Client: My target is a bacterial HTH MerR-type domain-containing protein, and my binder is a nanobody. How does the starting design sit?

Target: MTQVIPEKLYYRIGEVESITDIPAYVLRYWESEFKLLHPKKNPAGQRLYRKRDVELVLRIKTLLYQERLTLEGAKKRLLAESRGTAQMDLGLKGAALEETLRRLRTRLRALRERLAHDRK

Starting nanobody: QVKLEESGGGLVQAGRSLRLSCAASEHLSNINLMGWFRQAPGKERESVAVINNLGNFISYADSVKGRFTISRDNAKKTLYLQMNSLKPEDTAVYYCAASSRPDALLTSWGQGTQVTVSS

Co-folded model of the target and the binder:
């Protein structure tokens, strides 16, 4: 069982496109629209995404594609989540959140496998 | 939803210029992202140039930077692609595309216009 995001320090935009299924031109557009998404550039001008940047792309994808938020709604939601994450990083809730997300992923995988098993 | 109609394609000698036009059925200010895409025989469709509704975000494919220029004329509801210093590798069907969604999912595509660059 593998995570969607491979273990690397930095990802090039083509790798992010492969991981997230978001075209590179959309990734560049989202950089211009979402201030929290700002990967660094190397001296050659190539974007270097950290794991956190890739996770943010996946979150933006969920907000826009699955939750169908407007651009402004997604920006507001993402900012509120960033503030909540920072508060949890300061407090006792960071580990609990991470464990909750792991449990949810486990439950969703188990449900999907059950549904697949029940199909004829 | 938005209807798109390309024009300006044709046969052109390498090194020369061509300008593509894309007429839209609605105001461009209502279109979050527009762009030009191309597909050569046996290849996947690729992004050539995209521009946002304000015109303050523009992105080009590396292969066309410095040679191609995307622009819009809101009064005419028209998107342009100026193609200079054309190469045989630029030969493709060129498509105009638009999205009215912030996710930049392109929901409308033109029929395409053939551009053929002779060596």
């Amino acid at each position: 069982m593998t995570q969607v995001i491979p273990e690397k320090l930095y990802y090039r935009i083509g790798e992010v496109e492969s991981i997230t299924d978001i075209p590179a031109y959309v990734l560049r557009y989202w950089e211009s629209e979402f201030k929290l998404l700002h990967p660094k550039k190397n001296p050659a001008g190539q974007r270097l995404y950290r794991k956190r940047d890739v996770e943010l792309v996946l979150r933006i994808k969920t907000l826009l594609y699955q939750e169908r938020l407007t651009l402004e709604g997604a920006k507001k939601r993402l900012l509120a989540e960033s503030r909540g994450t920072a508060q949890m990083d300061l407090g006792l809730k960071g580990a609990a959140l991470e464990e909750t997300l792991r449990r949810l992923r486990t439950r969703l995988r188990a449900l999907r496998e059950r549904l697949a098993h029940d199909r004829k | 939803q938005v209807k798109l109609e390309e024009s300006g394609g044709g046969l052109v000698q390498a090194g020369r210029s061509l300008r593509l036009s894309c007429a839209a059925s609605e105001h461009l200010s209502n279109i979050n992202l527009m762009g030009w895409f191309r597909q050569a025989p046996g290849k996947e469709r690729e992004s050539v140039a995209v521009i946002n509704n304000l015109g303050n975000f523009i992105s080009y494919a590396d292969s066309v930077k410095g040679r191609f220029t995307i622009s819009r004329d809101n009064a005419k509801k028209t998107l342009y692609l100026q193609m200079n210093s054309l190469k045989p590798e630029d030969t493709a069907v060129y498509y105009c595309a638009a999205s009215s969604r912030p996710d930049a999912l392109l929901t409308s595509w033109g029929q395409g216009t053939q551009v053929t660059v002779s060596s």

Consultant: Every structure and outcome here is computed, and no binding has been measured. Numbering runs sequentially along each chain, not by an antibody scheme. The nanobody covers a mostly helical patch. Its Leu33, Phe37, Ser47 and Leu106 gather around the target's Tyr25, while its Leu33, Phe57 and Ala104 meet the target's Tyr29. Its Ser59 hydrogen-bonds to the target's Arg28, and CDR3 reaches the target's Leu64, Tyr65, Thr70 and Leu71.

Client: Take aspartate 103 to threonine with leucine 106 to methionine. Asp103 rests against the target's Leu64 and Tyr65, and Leu106 against its Tyr25. Does affinity improve?

Consultant: Yes, predicted affinity is better, making this the best design so far. Both keep those contacts and add backbone hydrogen bonds, Thr103 to the target's Trp30 and Met106 to its Tyr25. Removing a charge from a hydrophobic patch may help, but neither mutation can take the credit alone.

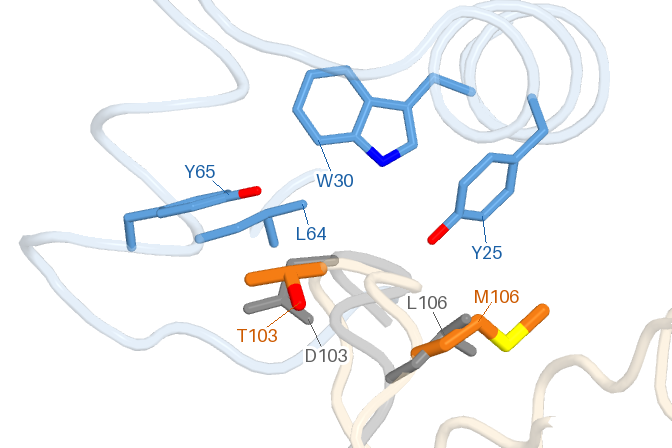
Aspartate 103 to threonine and leucine 106 to methionine near the target's Tyr25, Trp30, Leu64 and Tyr65, with old side chains gray, new ones orange and target residues blue. Dashes in these pictures mark polar contacts in a single prediction; the discussion ignores those that don't recur across predictions.

Client: What about phenylalanine 57 to valine with threonine 103 to isoleucine? Phe57 lies across the target's Arg28, Tyr29 and Ser32, and Thr103 meets its Trp30, Leu64 and Tyr65. Will the binder engage more strongly?

Consultant: No, far less strongly in the prediction. Val57 makes no lasting contact, and Ile103 loses the bond to the target's Trp30. Valine is probably too short to replace the ring, though either mutation could contribute.

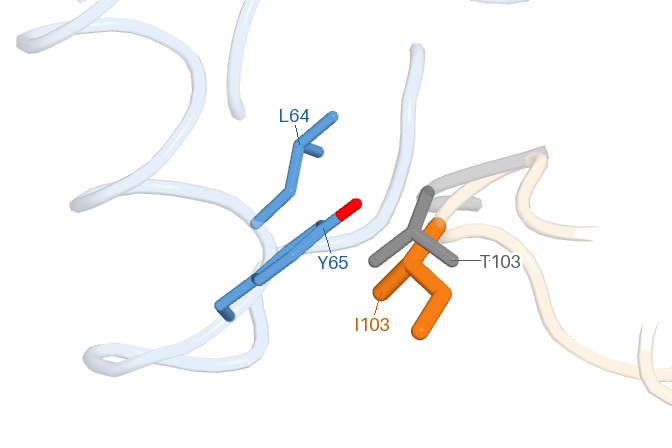
Threonine 103 to isoleucine beside the target's Leu64 and Tyr65.

Client: Can I order proline 102 to lysine with leucine 105 to arginine without losing binding? Pro102 grazes the target around Thr70, and Leu105 leans on its Pro23 and Tyr65.

Consultant: Yes, predicted binding holds steady, though the pair isn't carried forward. Arg105 hydrogen-bonds to the backbone of the target's Asp21, while Lys102 puts positive charge near the target's Arg68. Those effects may cancel.

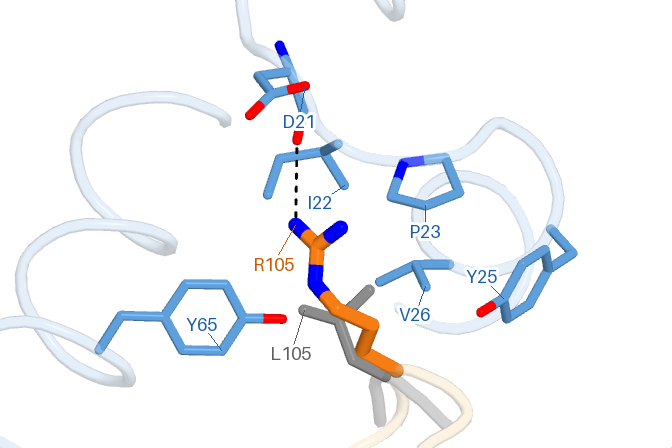
Leucine 105 to arginine near the target's Asp21, Pro23 and Tyr65.

Client: Does phenylalanine 57 to aspartate, in place of the ring on the target's Arg28, Tyr29 and Ser32, improve complementarity?

Consultant: No, modelled binding worsens greatly. Asp57 hydrogen-bonds to the target's Ser32 but gives up the packing. Even with an arginine nearby, a small acid seems a poor substitute for a broad aromatic face.

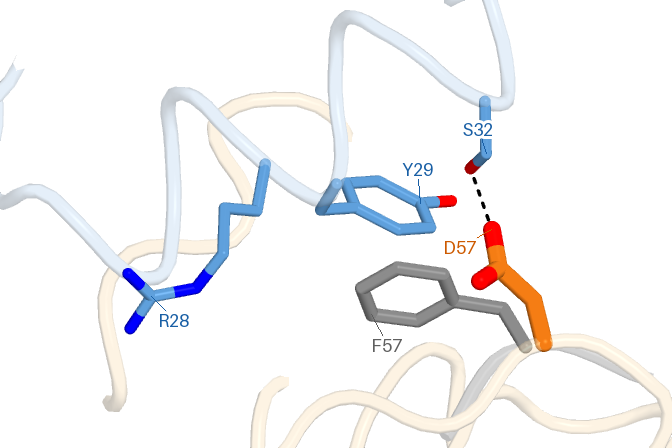
Phenylalanine 57 to aspartate beside the target's Arg28, Tyr29 and Ser32.

Client: Ser59 now only brushes the target's Arg28, and Leu105 touches its Pro23 and Tyr65. Does serine 59 to isoleucine with leucine 105 to threonine give better affinity?

Consultant: No, predicted affinity is about equal, so neither is kept. Ile59 meets the target's Tyr25 and Arg28, while Thr105 swaps its packing for a hydrogen bond to the target's Tyr65. The gains and losses may balance.

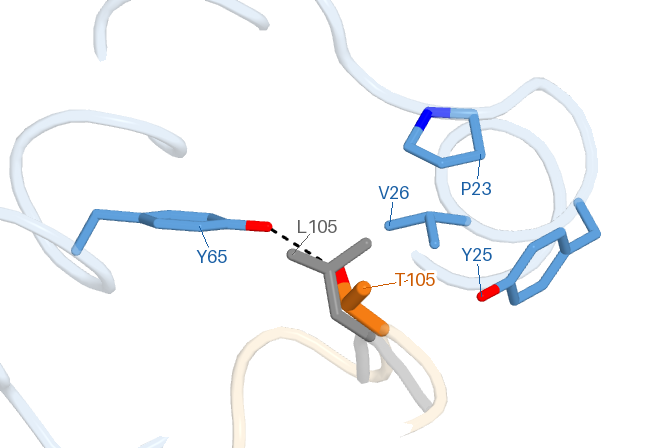
Leucine 105 to threonine near the target's Pro23 and Tyr65.

Client: Will proline 102 to leucine with leucine 105 to phenylalanine strengthen engagement? Pro102 skims the target near Thr70, and Leu105 covers its Pro23 and Tyr65.

Consultant: No, it is expected to engage about as strongly. Phe105 extends to the target's Ile22, but Leu102 finds no stable partner, and the binder's Thr103 loses the target's Trp30 and Leu64. Extra contact in one place seems offset in another.

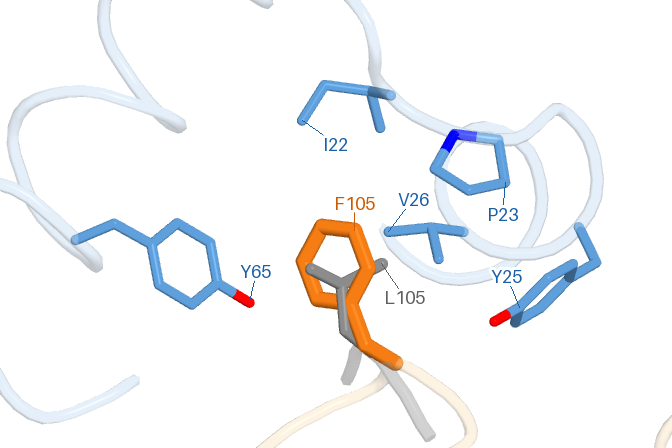
Leucine 105 to phenylalanine near the target's Ile22, Pro23 and Tyr65.

Client: Could I safely order threonine 103 to isoleucine with leucine 105 to phenylalanine? Thr103 contacts the target's Trp30, Leu64 and Tyr65, and Leu105 its Pro23 and Tyr65.

Consultant: No, binding is predicted to drop. Phe105 keeps leucine's partners, while Ile103 leaves the target's Trp30 and Leu64 and makes a backbone hydrogen bond to its Tyr65. Since Phe105 is tolerated in the previous pair, the bulkier isoleucine is the likelier cause.

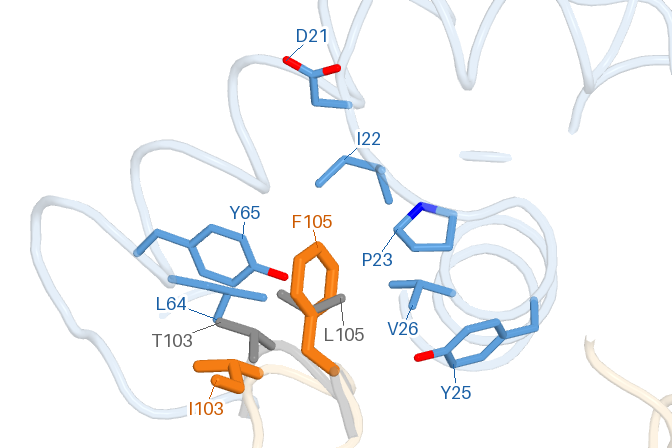
Threonine 103 to isoleucine and leucine 105 to phenylalanine near the target's Pro23, Leu64 and Tyr65.

Client: Ala104 sits against the target's Tyr29. Does alanine 104 to proline improve the fit?

Consultant: No, computed binding worsens. Pro104 adds contact with the target's Val26, but the neighbouring Thr103 loses the target's Trp30 and Leu64. Proline's rigid ring may push the loop out of shape.

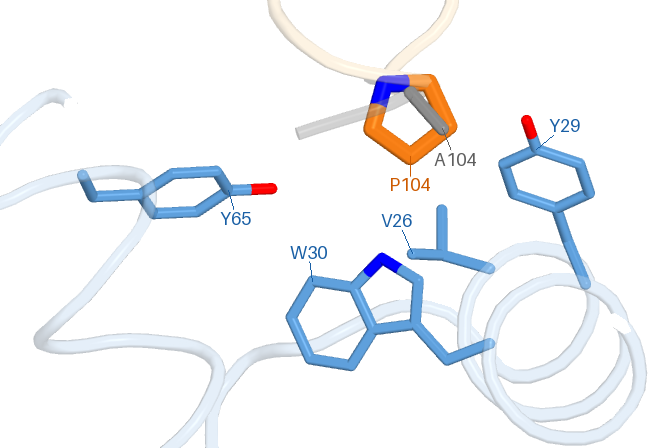
Alanine 104 to proline among the target's Val26, Tyr29, Trp30 and Tyr65.

Client: Does serine 59 to tyrosine, where the serine just grazes the target's Arg28, beat the best design so far on affinity?

Consultant: Yes, predicted affinity is better, and Tyr59 is carried forward. It lies against the target's Ala24, Tyr25 and Arg28, probably covering surface that serine cannot reach. The binder's Ala104 also gains a backbone hydrogen bond to the target's Tyr25, although Thr103's bond to the target's Trp30 goes.

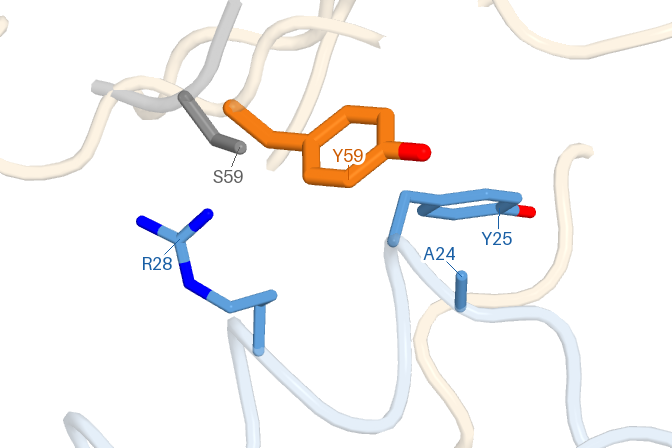
Serine 59 to tyrosine beside the target's Ala24, Tyr25 and Arg28.

Client: Phe57 now rests on the target's Arg28 and Tyr29. Will phenylalanine 57 to glutamine make the binder engage more strongly?

Consultant: No, it is predicted to engage far less strongly. The binder has no reliable placement, so there are no new contacts to read. Together with valine and aspartate, this suggests the ring is an anchor.

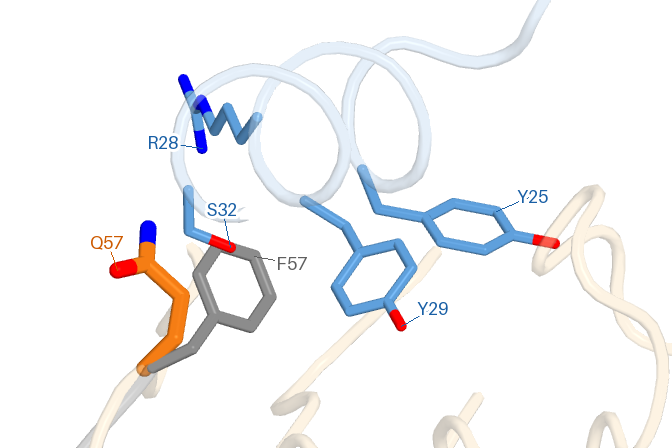
Phenylalanine 57 to glutamine near the target's Tyr25, Arg28, Tyr29 and Ser32.

Client: Can I order isoleucine 58 to threonine with leucine 105 to threonine and keep binding? Ile58 hardly reaches the target's Arg28, and Leu105 meets its Pro23 and Tyr65.

Consultant: Yes, binding is expected to hold steady, and the best design so far stays as it is. Thr58 remains marginal, and Thr105 again trades packing for a hydrogen bond to the target's Tyr65, apparently an even exchange.

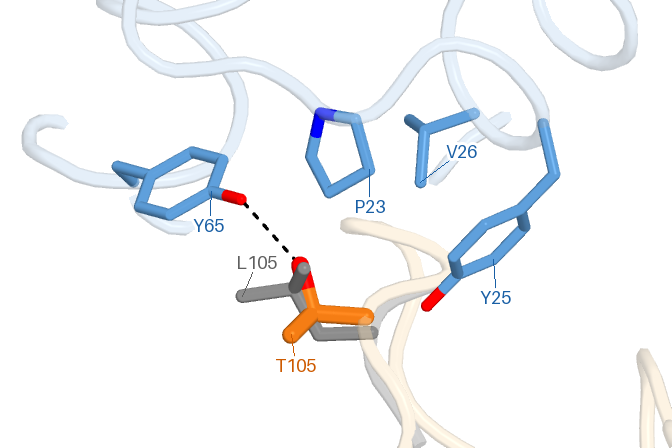
Leucine 105 to threonine near the target's Pro23, Val26 and Tyr65.

Client: Does alanine 104 to isoleucine with leucine 105 to phenylalanine improve complementarity? Ala104 contacts the target's Tyr25, Val26 and Tyr29, and Leu105 its Pro23 and Tyr65.

Consultant: No, modelled binding worsens. Ile104 reaches the target's Trp30 and Phe105 its Val26, but the backbone bond to the target's Tyr25 goes, and the binder's Thr103 comes off the target's Leu64 and Tyr65. The added bulk probably crowds the loop.

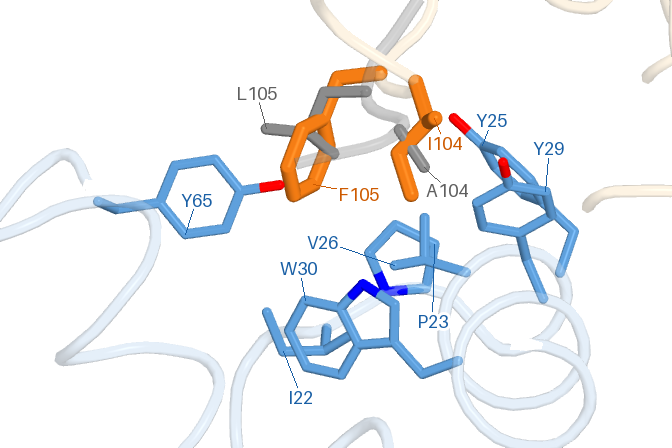
Alanine 104 to isoleucine and leucine 105 to phenylalanine near the target's Val26, Tyr29, Trp30 and Tyr65.

Client: Val50 touches the target's Tyr25, and Thr103 its Leu64 and Tyr65. Does valine 50 to isoleucine with threonine 103 to alanine raise affinity?

Consultant: No, predicted affinity is poorer. Both keep their partners, and Ala103 even adds a backbone hydrogen bond to the target's Tyr65, so the contacts don't explain the loss.

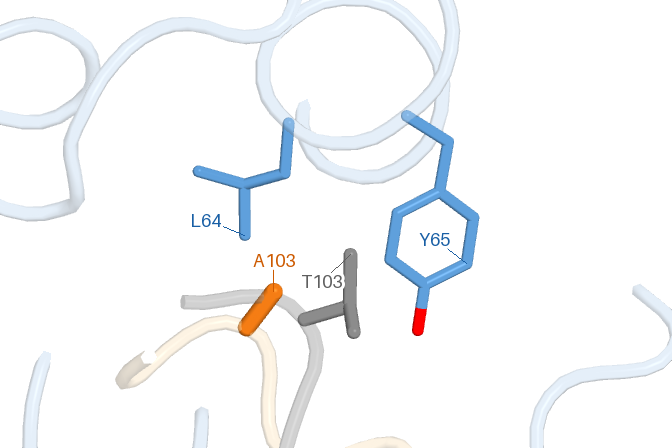
Threonine 103 to alanine beside the target's Leu64 and Tyr65.

Client: Will leucine 33 to phenylalanine with leucine 105 to isoleucine give stronger engagement? Leu33 lies against the target's Tyr29, and Leu105 against its Pro23 and Tyr65.

Consultant: No, computed engagement is weaker. Phe33 keeps the target's Tyr29, but Ile105 loses its Pro23. The binder's Ala104 also loses packing, and its Met106 loses the backbone bond to the target's Tyr25. Either mutation might be shifting CDR3.

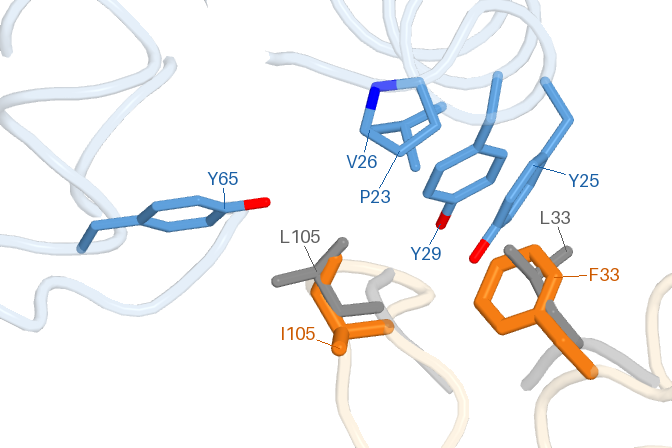
Leucine 33 to phenylalanine and leucine 105 to isoleucine near the target's Pro23, Tyr29 and Tyr65.

Client: Can I order leucine 33 to arginine, at that same contact with the target's Tyr29, without worrying about binding?

Consultant: No, binding is predicted to fall sharply, and no convincing complex forms. A long, charged side chain probably fits badly where leucine offers a compact hydrophobic surface.

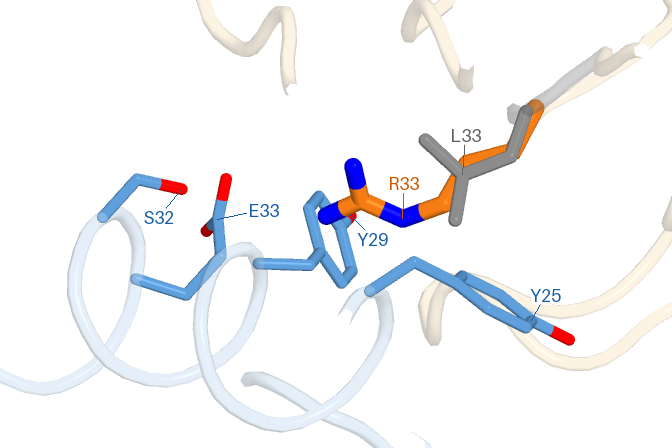
Leucine 33 to arginine, laid onto the earlier design's pose, near the target's Tyr25, Tyr29, Ser32 and Glu33.

Client: Does alanine 104 to glycine with leucine 105 to glutamate improve the fit? Ala104 meets the target's Tyr25, Val26 and Tyr29, and Leu105 its Pro23 and Tyr65.

Consultant: Yes, predicted binding improves, and this becomes the best design so far. Gly104 only skims the target, Glu105 hydrogen-bonds to the target's Tyr65, and the binder's Thr103 regains its backbone bond to the target's Trp30. Glycine may let the loop settle, though the two effects can't be separated.

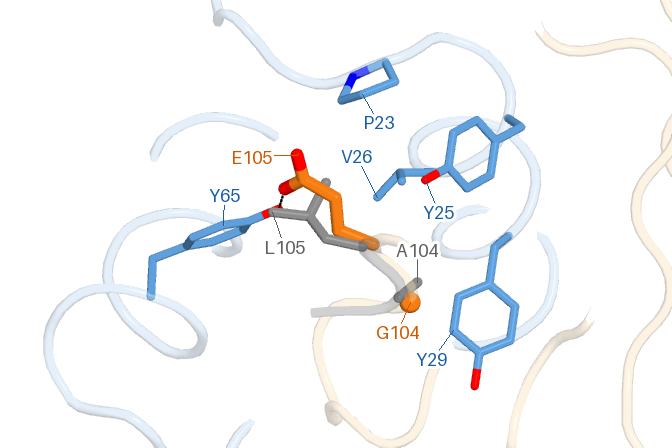
Alanine 104 to glycine and leucine 105 to glutamate near the target's Tyr25, Val26, Tyr29 and Tyr65.

Client: Leu33 touches the target's Tyr29, and Pro102 its Thr70. Does leucine 33 to alanine with proline 102 to glutamine give better affinity?

Consultant: No, expected affinity is poorer. Gln102 adds packing and a hydrogen bond to the backbone of the target's Leu71, but Ala33 falls out of regular contact. Losing the leucine plausibly outweighs that gain.

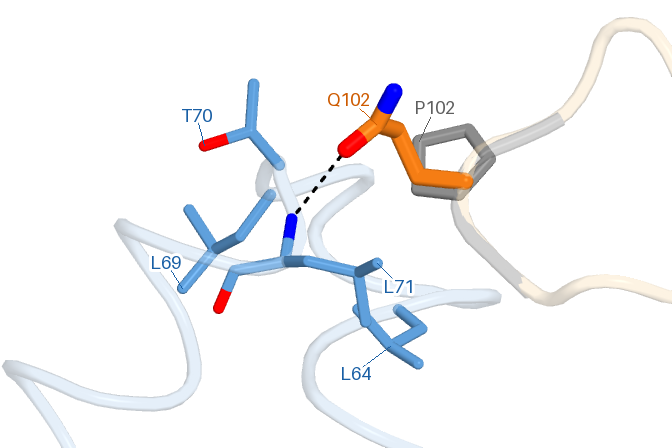
Proline 102 to glutamine near the target's Leu64, Leu69, Thr70 and Leu71.

Client: The binder's Ser29 has no consistent contact with the target. Will serine 29 to leucine strengthen engagement?

Consultant: No, it engages about as strongly in the prediction and isn't kept. Leu29 makes no consistent contact either, so the position probably lies outside the interface.

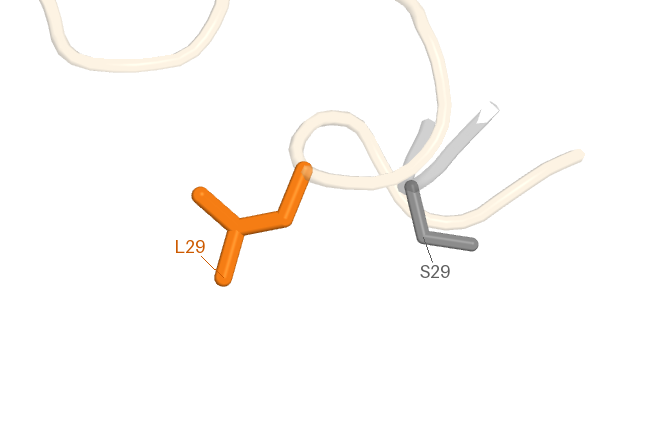
Serine 29 to leucine, with no target residue close enough to be drawn.

Client: Which design is best overall?

Consultant: The one carrying Tyr59, Thr103, Gly104, Glu105 and Met106. It is predicted to bind far better than the start, with a confidently modelled interface.

Final nanobody: QVKLEESGGGLVQAGRSLRLSCAASEHLSNINLMGWFRQAPGKERESVAVINNLGNFIYYADSVKGRFTISRDNAKKTLYLQMNSLKPEDTAVYYCAASSRPTGEMTSWGQGTQVTVSS

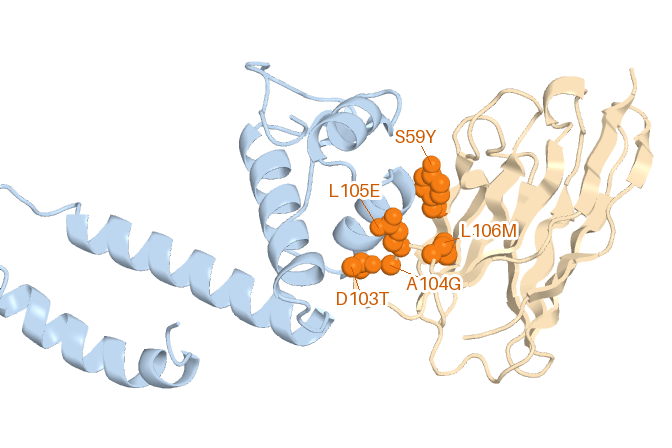
The whole final complex, with the target pale blue, the binder pale orange and side chains that differ from the start as orange spheres.

Client: So what does this target want from a binder?

Consultant: The predictions favor aromatic and hydrophobic cover for the target's Tyr25, Arg28 and Tyr29. On the binder, that means rings at 57 and 59, a leucine at 33, and Phe37, Val50 and Met106 around the target's Tyr25. In CDR3 they favor threonine at 103, against the target's Leu64 and Tyr65 and near its Trp30, and very little side chain at 104. Position 105 is more tolerant, with glutamate bonding to the target's Tyr65 favored alongside Gly104. They argue against small or polar replacements at 57, arginine at 33, and proline or bulk at 104. An added hydrogen bond seems not to repay the loss of an anchoring side chain.